Designing a minibinder for a Geobacteraceae roadblock/LC7 protein

The target, a roadblock/LC7 domain-containing protein, has this sequence: MAEQNSNPPESTESAAPAPQAALRQSLERLLKVPGVTLAVMSDQNGIPLDDQDDRGQSLAAQGKVLMEGAILAGKTMGVGESKSVAVHDHNGRMLVYTLDARYLHISVTKDVKLALVEAAISKVLATGS

The 93-residue binder starts from this sequence: SESLEEFERRLEELFKKDPKTMKELRELAKKAKTDPKAREEFKKAVKRFVKKYKPDVDDDDIDDLIDANGGGIIFPAPGGGIIGVAPLEDYED

The site has three parts: a target helix running through Val65, Glu68, Gly69, Leu72, Ala73 and Met77, a strand from Lys83 to His88, and a patch around Leu114 and Ala115. The binder's first two helices lie against the target helix, its second strand pairs with the target strand, and its fourth helix reaches the patch. All structures and effects described here are a structural model's predictions, unverified by experiment. Every substitution is in the binder, and each design is built on and compared with the best design so far.

What does Y91F do in the binder's last loop? The modelled interface is essentially unchanged. Tyr91 touches the target's Val79, whereas phenylalanine, the same ring without the hydroxyl, finds no steady partner. That contact seems to count for little, and the starting design stays.

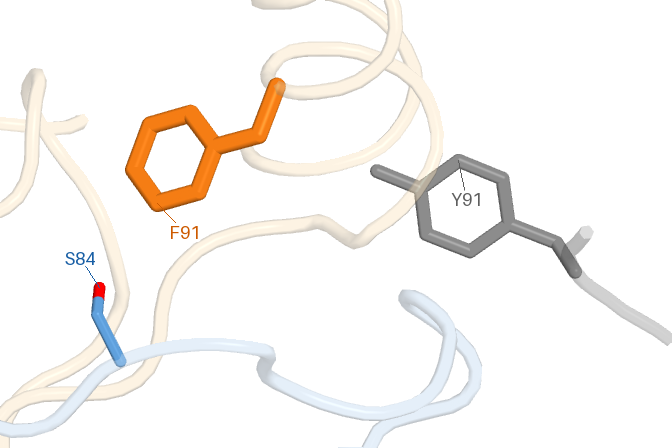
Y91F near the target's Ser84, with the old side chain in gray, the new one in orange and the target in blue. Only one of the repeated predictions is pictured each time, with dashes for its possible hydrogen bonds; only those that persist from model to model count as bonds in the text.

How do M22S and D64V fare together? This design is predicted to bind far worse, with no reliable placement on the target, and is dropped. Met22 had rested on the target's Met77, while Asp64 had hydrogen-bonded to the target's His88 and the backbone of Leu114 and Ala115. Serine offers little nonpolar surface and valine's side chain cannot hydrogen-bond, so either could be responsible.

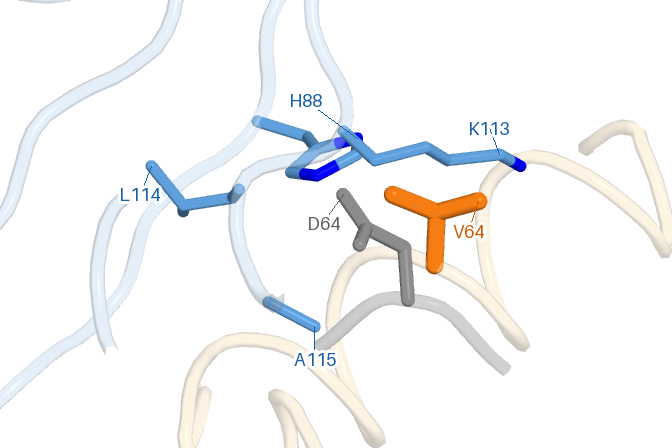
D64V overlaid on the earlier pose, with the target's His88, Lys113, Leu114 and Ala115.

What comes of N69M with L88K? The modelled interface improves, and both are kept. Asn69 only grazes the target strand, but the longer, nonpolar methionine lies against its Val85 and Ala86. Lys88 gives up leucine's contact with the target's Val79, which the binder's Pro87 takes over, and forms a salt bridge and a backbone hydrogen bond with the target's Glu81. Either or both may supply the gain.

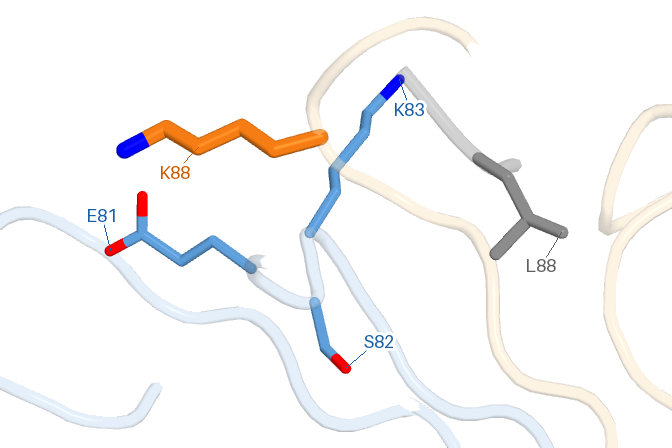
L88K beside the target's Glu81, Ser82 and Lys83.

What happens with E8K and L65M? The design is predicted to bind far better, and both are carried forward. Glu8 touches the target's Leu72, while lysine reverses the charge and forms a salt bridge with the target's Glu68. Flexible Met65 keeps leucine's contact with the target's Ala86 and trades His88 for Val87 and Leu114. Charge matching and a closer nonpolar fit plausibly outweigh the loss of some polar contacts made by the binder's Asp61 and Asp64, though the two substitutions' shares are unknown.

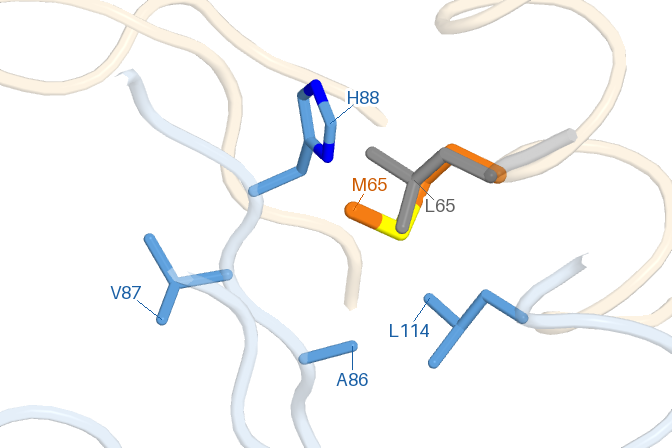
L65M among the target's Ala86, Val87, His88 and Leu114.

How does V85I fare alongside Y91F? The modelled interface deteriorates, and neither is kept. Isoleucine touches the target's Ala70 just as valine does, position 91 has no steady contact either way, and the binder's Leu11 loses the target's Leu72. Since Y91F was neutral earlier, the extra bulk at 85 is the likelier cause.

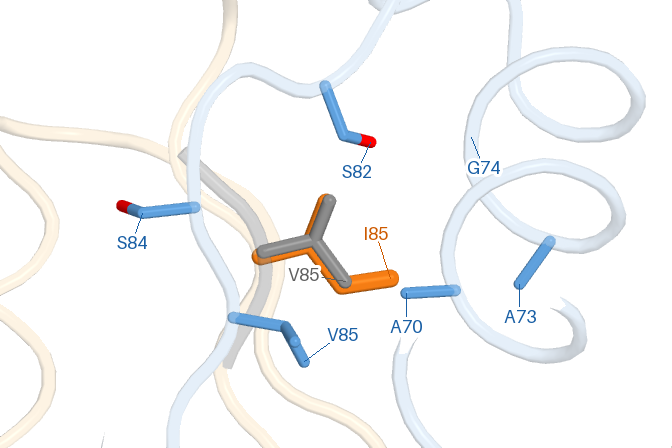
V85I with the target's Ala70, Ala73, Gly74, Ser82, Ser84 and Val85.

What is the effect of D64L with F75K? Predicted binding is far worse, no dependable pose emerges, and the pair is set aside. Leucine cannot reproduce Asp64's backbone hydrogen bonds to the target or its salt bridge, in this background, with the target's Arg93. Lysine puts a charge where the Phe75 ring covered the target's nonpolar Ala73. Either mismatch might be enough.

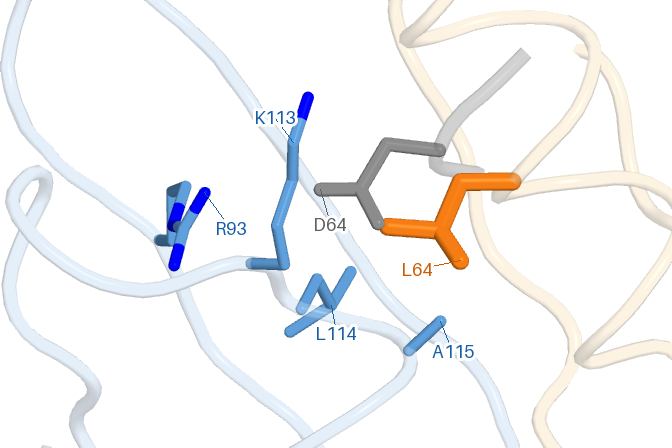
D64L overlaid on the earlier pose, with the target's Arg93, Lys113, Leu114 and Ala115.

Where do R26W and G84V lead? The modelled interface deteriorates sharply, so both are discarded. Tryptophan touches the target's Met77 and Val79 but lacks arginine's hydrogen bond to the backbone of Thr76. Val84 keeps glycine's backbone pairing with the target's Ala86, yet the binder's Leu11, Leu25 and Met65 each lose a contact. Added bulk at either position may be shifting the fit.

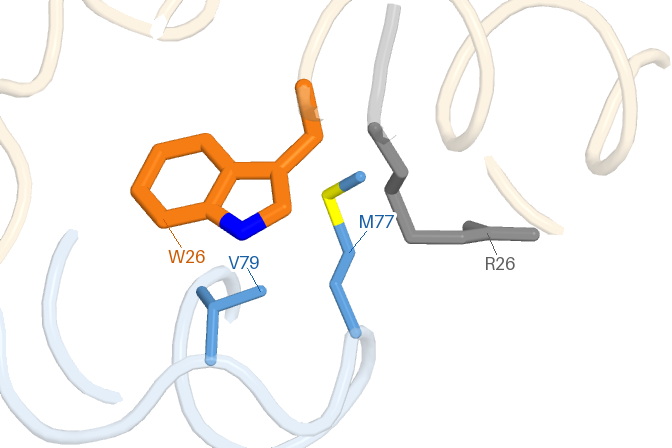
R26W beside the target's Met77 and Val79.

What does E2M do near the binder's N-terminus? The design is predicted to bind better and becomes the best design so far. Neither glutamate nor methionine has a steady target contact here, so the contacts do not explain the gain.

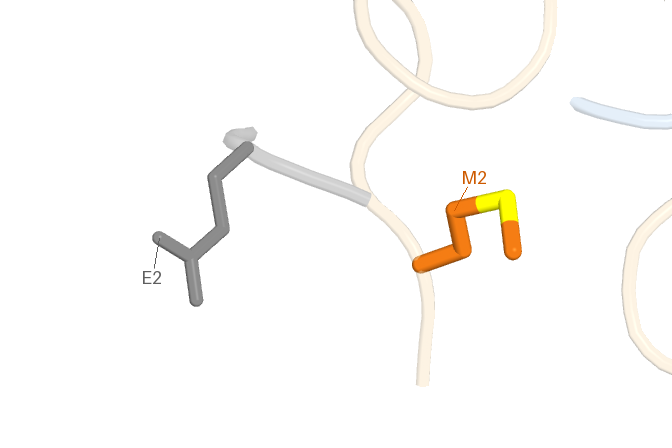
E2M, with no target residue close enough to be drawn.

What about R26V on its own? Predicted binding stays about the same, and Arg26 remains. Arginine lies against the target's Thr76 and Met77, and valine against Met77 and Val79. Elsewhere the binder's Phe15 gains a contact and its Leu25 loses one. These exchanges appear to balance, suggesting that arginine is not essential here.

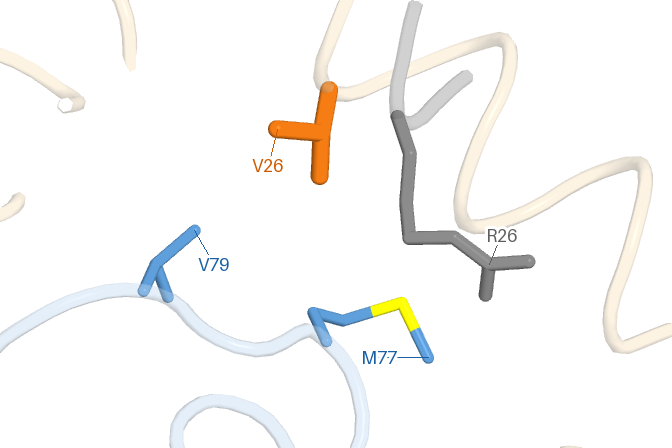
R26V beside the target's Met77 and Val79.

How do L4K and I82M affect the design? It is predicted to bind worse, and neither is adopted. Lys4 loses leucine's contact with the target's Val65 and sits near the like charge of the target's Lys64. It forms a salt bridge with the target's Glu68, but the binder's Lys8 loses its own, so the bridge merely moves. Met82 keeps the backbone bond to the target's His88 and adds contact with it, while the binder's Met65 loses the target's Leu114. Either substitution could contribute.

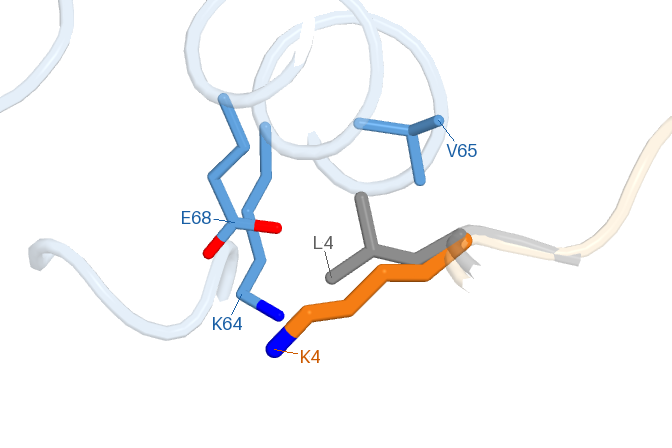
L4K with the target's Lys64, Val65 and Glu68.

What follows from K8F with I83M? The modelled interface gets worse, and the pair is dropped. Phenylalanine touches the target's Glu68 and Gly69 but cannot form lysine's salt bridge. Met83 still meets the target's Leu66 but swaps isoleucine's contact with Val87 for Val85. The missing charge pair is a plausible cause, though the altered strand packing may matter too.

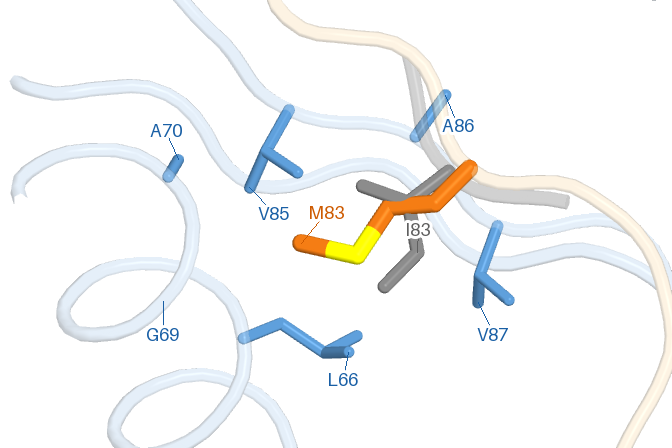
I83M among the target's Leu66, Gly69, Ala70, Val85, Ala86 and Val87.

How does the binder respond to I73T and I82L? It is predicted to bind much worse, and both isoleucines stay. Ile73 spans the target's Ala73, Met77 and Val79, whereas the smaller, polar threonine misses Ala73. Leu82 preserves the backbone bond to the target's His88, but the binder's Met65 again loses the target's Leu114. Thinner nonpolar coverage may explain the drop, without singling out either substitution.

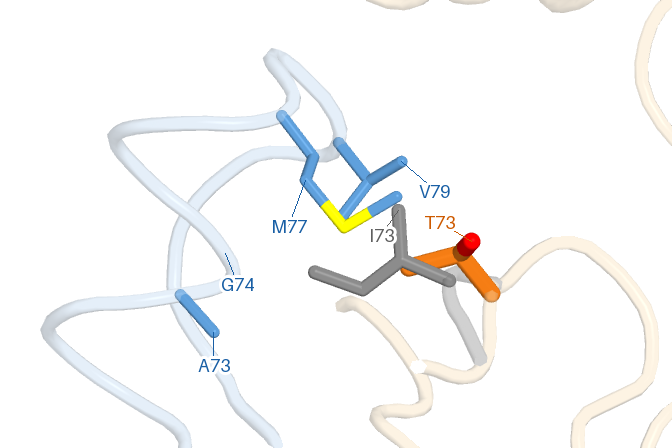
I73T with the target's Ala73, Gly74, Met77 and Val79.

What do A68R and G84N bring? The modelled interface deteriorates greatly, and neither is retained. Ala68 sits against the target's Leu114 and Ala115. Arginine leaves Ala115 and adds a hydrogen bond to the target's Ser84 and a salt bridge with its Glu118, while Asn84 keeps the backbone pairing with the target's Ala86. However, the binder's Asp64 loses its bond to Ala115 and its Met69 leaves Ala86. Larger side chains may be disturbing a close fit at a cost the new bonds cannot repay.

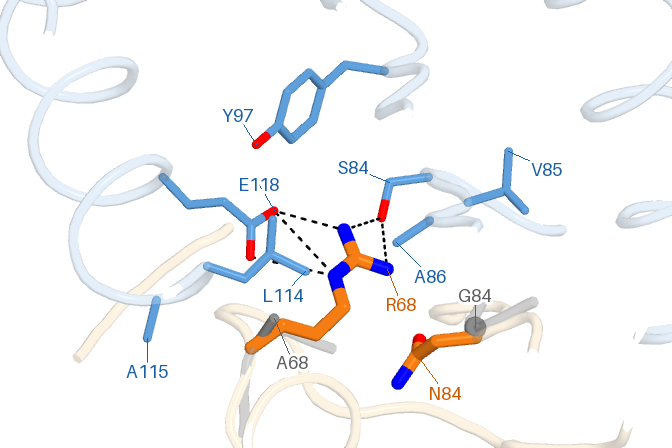
A68R and G84N with the target's Ser84, Val85, Ala86, Tyr97, Leu114, Ala115 and Glu118.

What does F75S do by itself? The design is predicted to bind far worse, cannot be placed with confidence, and is set aside. Phe75 contacts only the target's Ala73, yet replacing it with a small polar residue is enough to lose the pose. The ring probably fills space at the interface and may also brace the binder's fold.

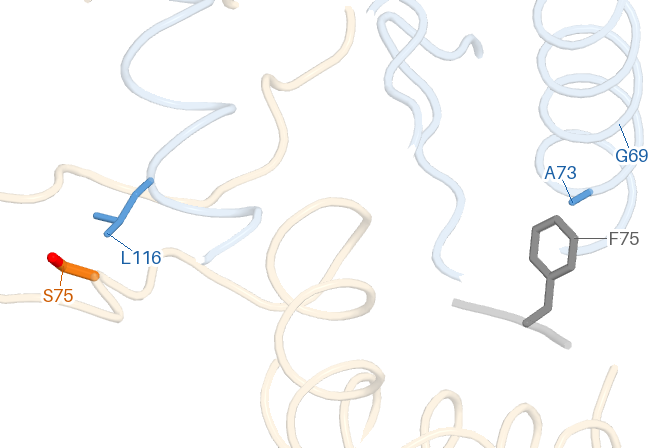
F75S overlaid on the earlier pose, with the target's Gly69, Ala73 and Leu116.

How does L11A combine with M69I? The modelled interface suffers heavily, and both are discarded. Leu11 covers the target's Gly69 and Leu72, while alanine touches only Ala73. Branched Ile69 scarcely reaches the target's Ala86, where methionine rests. The binder's Lys8 also loses its salt bridge, suggesting that one or both shorter side chains unsettle their neighbours.

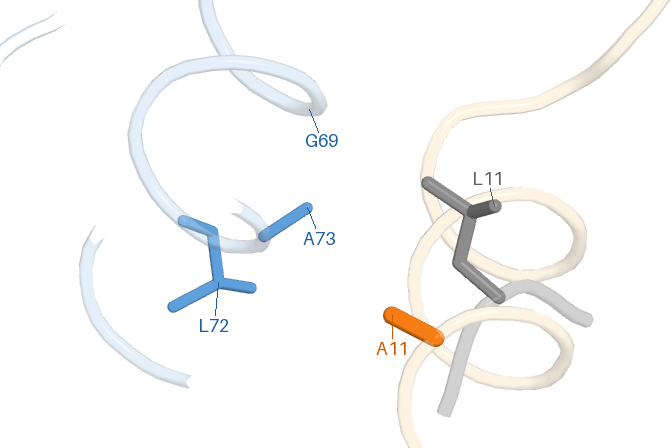
L11A with the target's Gly69, Leu72 and Ala73.

What is the result of F7V with F75L? Predicted binding is far worse, so both phenylalanines stay. Val7 keeps contact with the target's Gly69 but loses Val65, Leu75 only brushes the target's Ala73, and the Lys8 salt bridge disappears. Both replacements are nonpolar, so size or shape seems to matter at one or both positions.

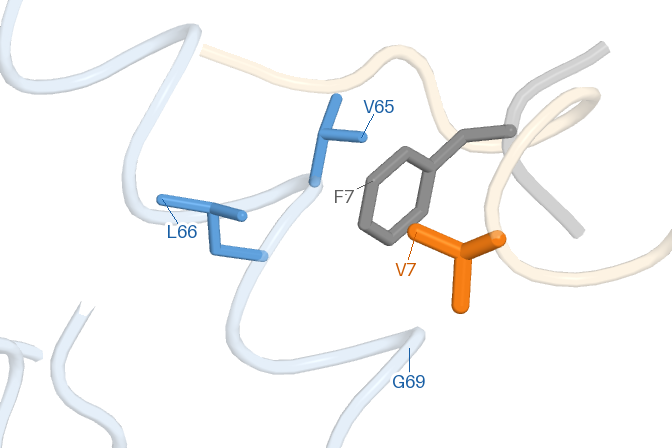
F7V with the target's Val65, Leu66 and Gly69.

The best design overall carries E2M, E8K, L65M, N69M and L88K, and is predicted to bind far better than the start, in a confidently modelled pose. Its sequence is: SMSLEEFKRRLEELFKKDPKTMKELRELAKKAKTDPKAREEFKKAVKRFVKKYKPDVDDDDIDDMIDAMGGGIIFPAPGGGIIGVAPKEDYED

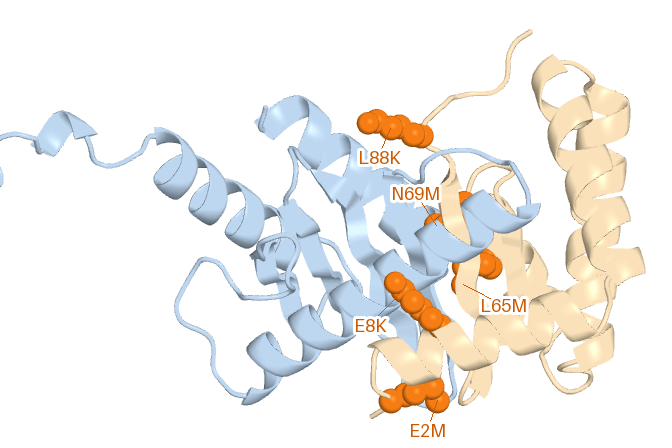
The final complex, with the target in pale blue, the binder in pale orange and the side chains that differ from the start as orange spheres.

What does this target want from a binder? The predictions favor substantial nonpolar side chains over the target helix, whose small Gly69 and Ala73 leave room for them. The binder supplies Leu4, Phe7, Leu11, Met22, Ile73 and Phe75, with the clearest evidence for Phe75. Along the target strand, they favor backbone pairing through binder positions 82, 84 and 86, with Ile83 and Val85 packed alongside and methionines at 65 and 69 reaching the target's Ala86.

The favored polar contacts are the binder's Lys8 with the target's Glu68, Lys88 with Glu81, and Asp64 with Arg93 and the backbone of Leu114 and Ala115. Binder positions 26 and 91 tolerate some change, and methionine at 2 helps for no evident reason.

The predictions argue against shrinking the nonpolar residues, making Asp64 nonpolar, enlarging the binder's Ala68, Gly84 or Val85, and placing a positive charge near the target's Lys64. Most of these lessons come from paired substitutions, so they are less certain for any single position.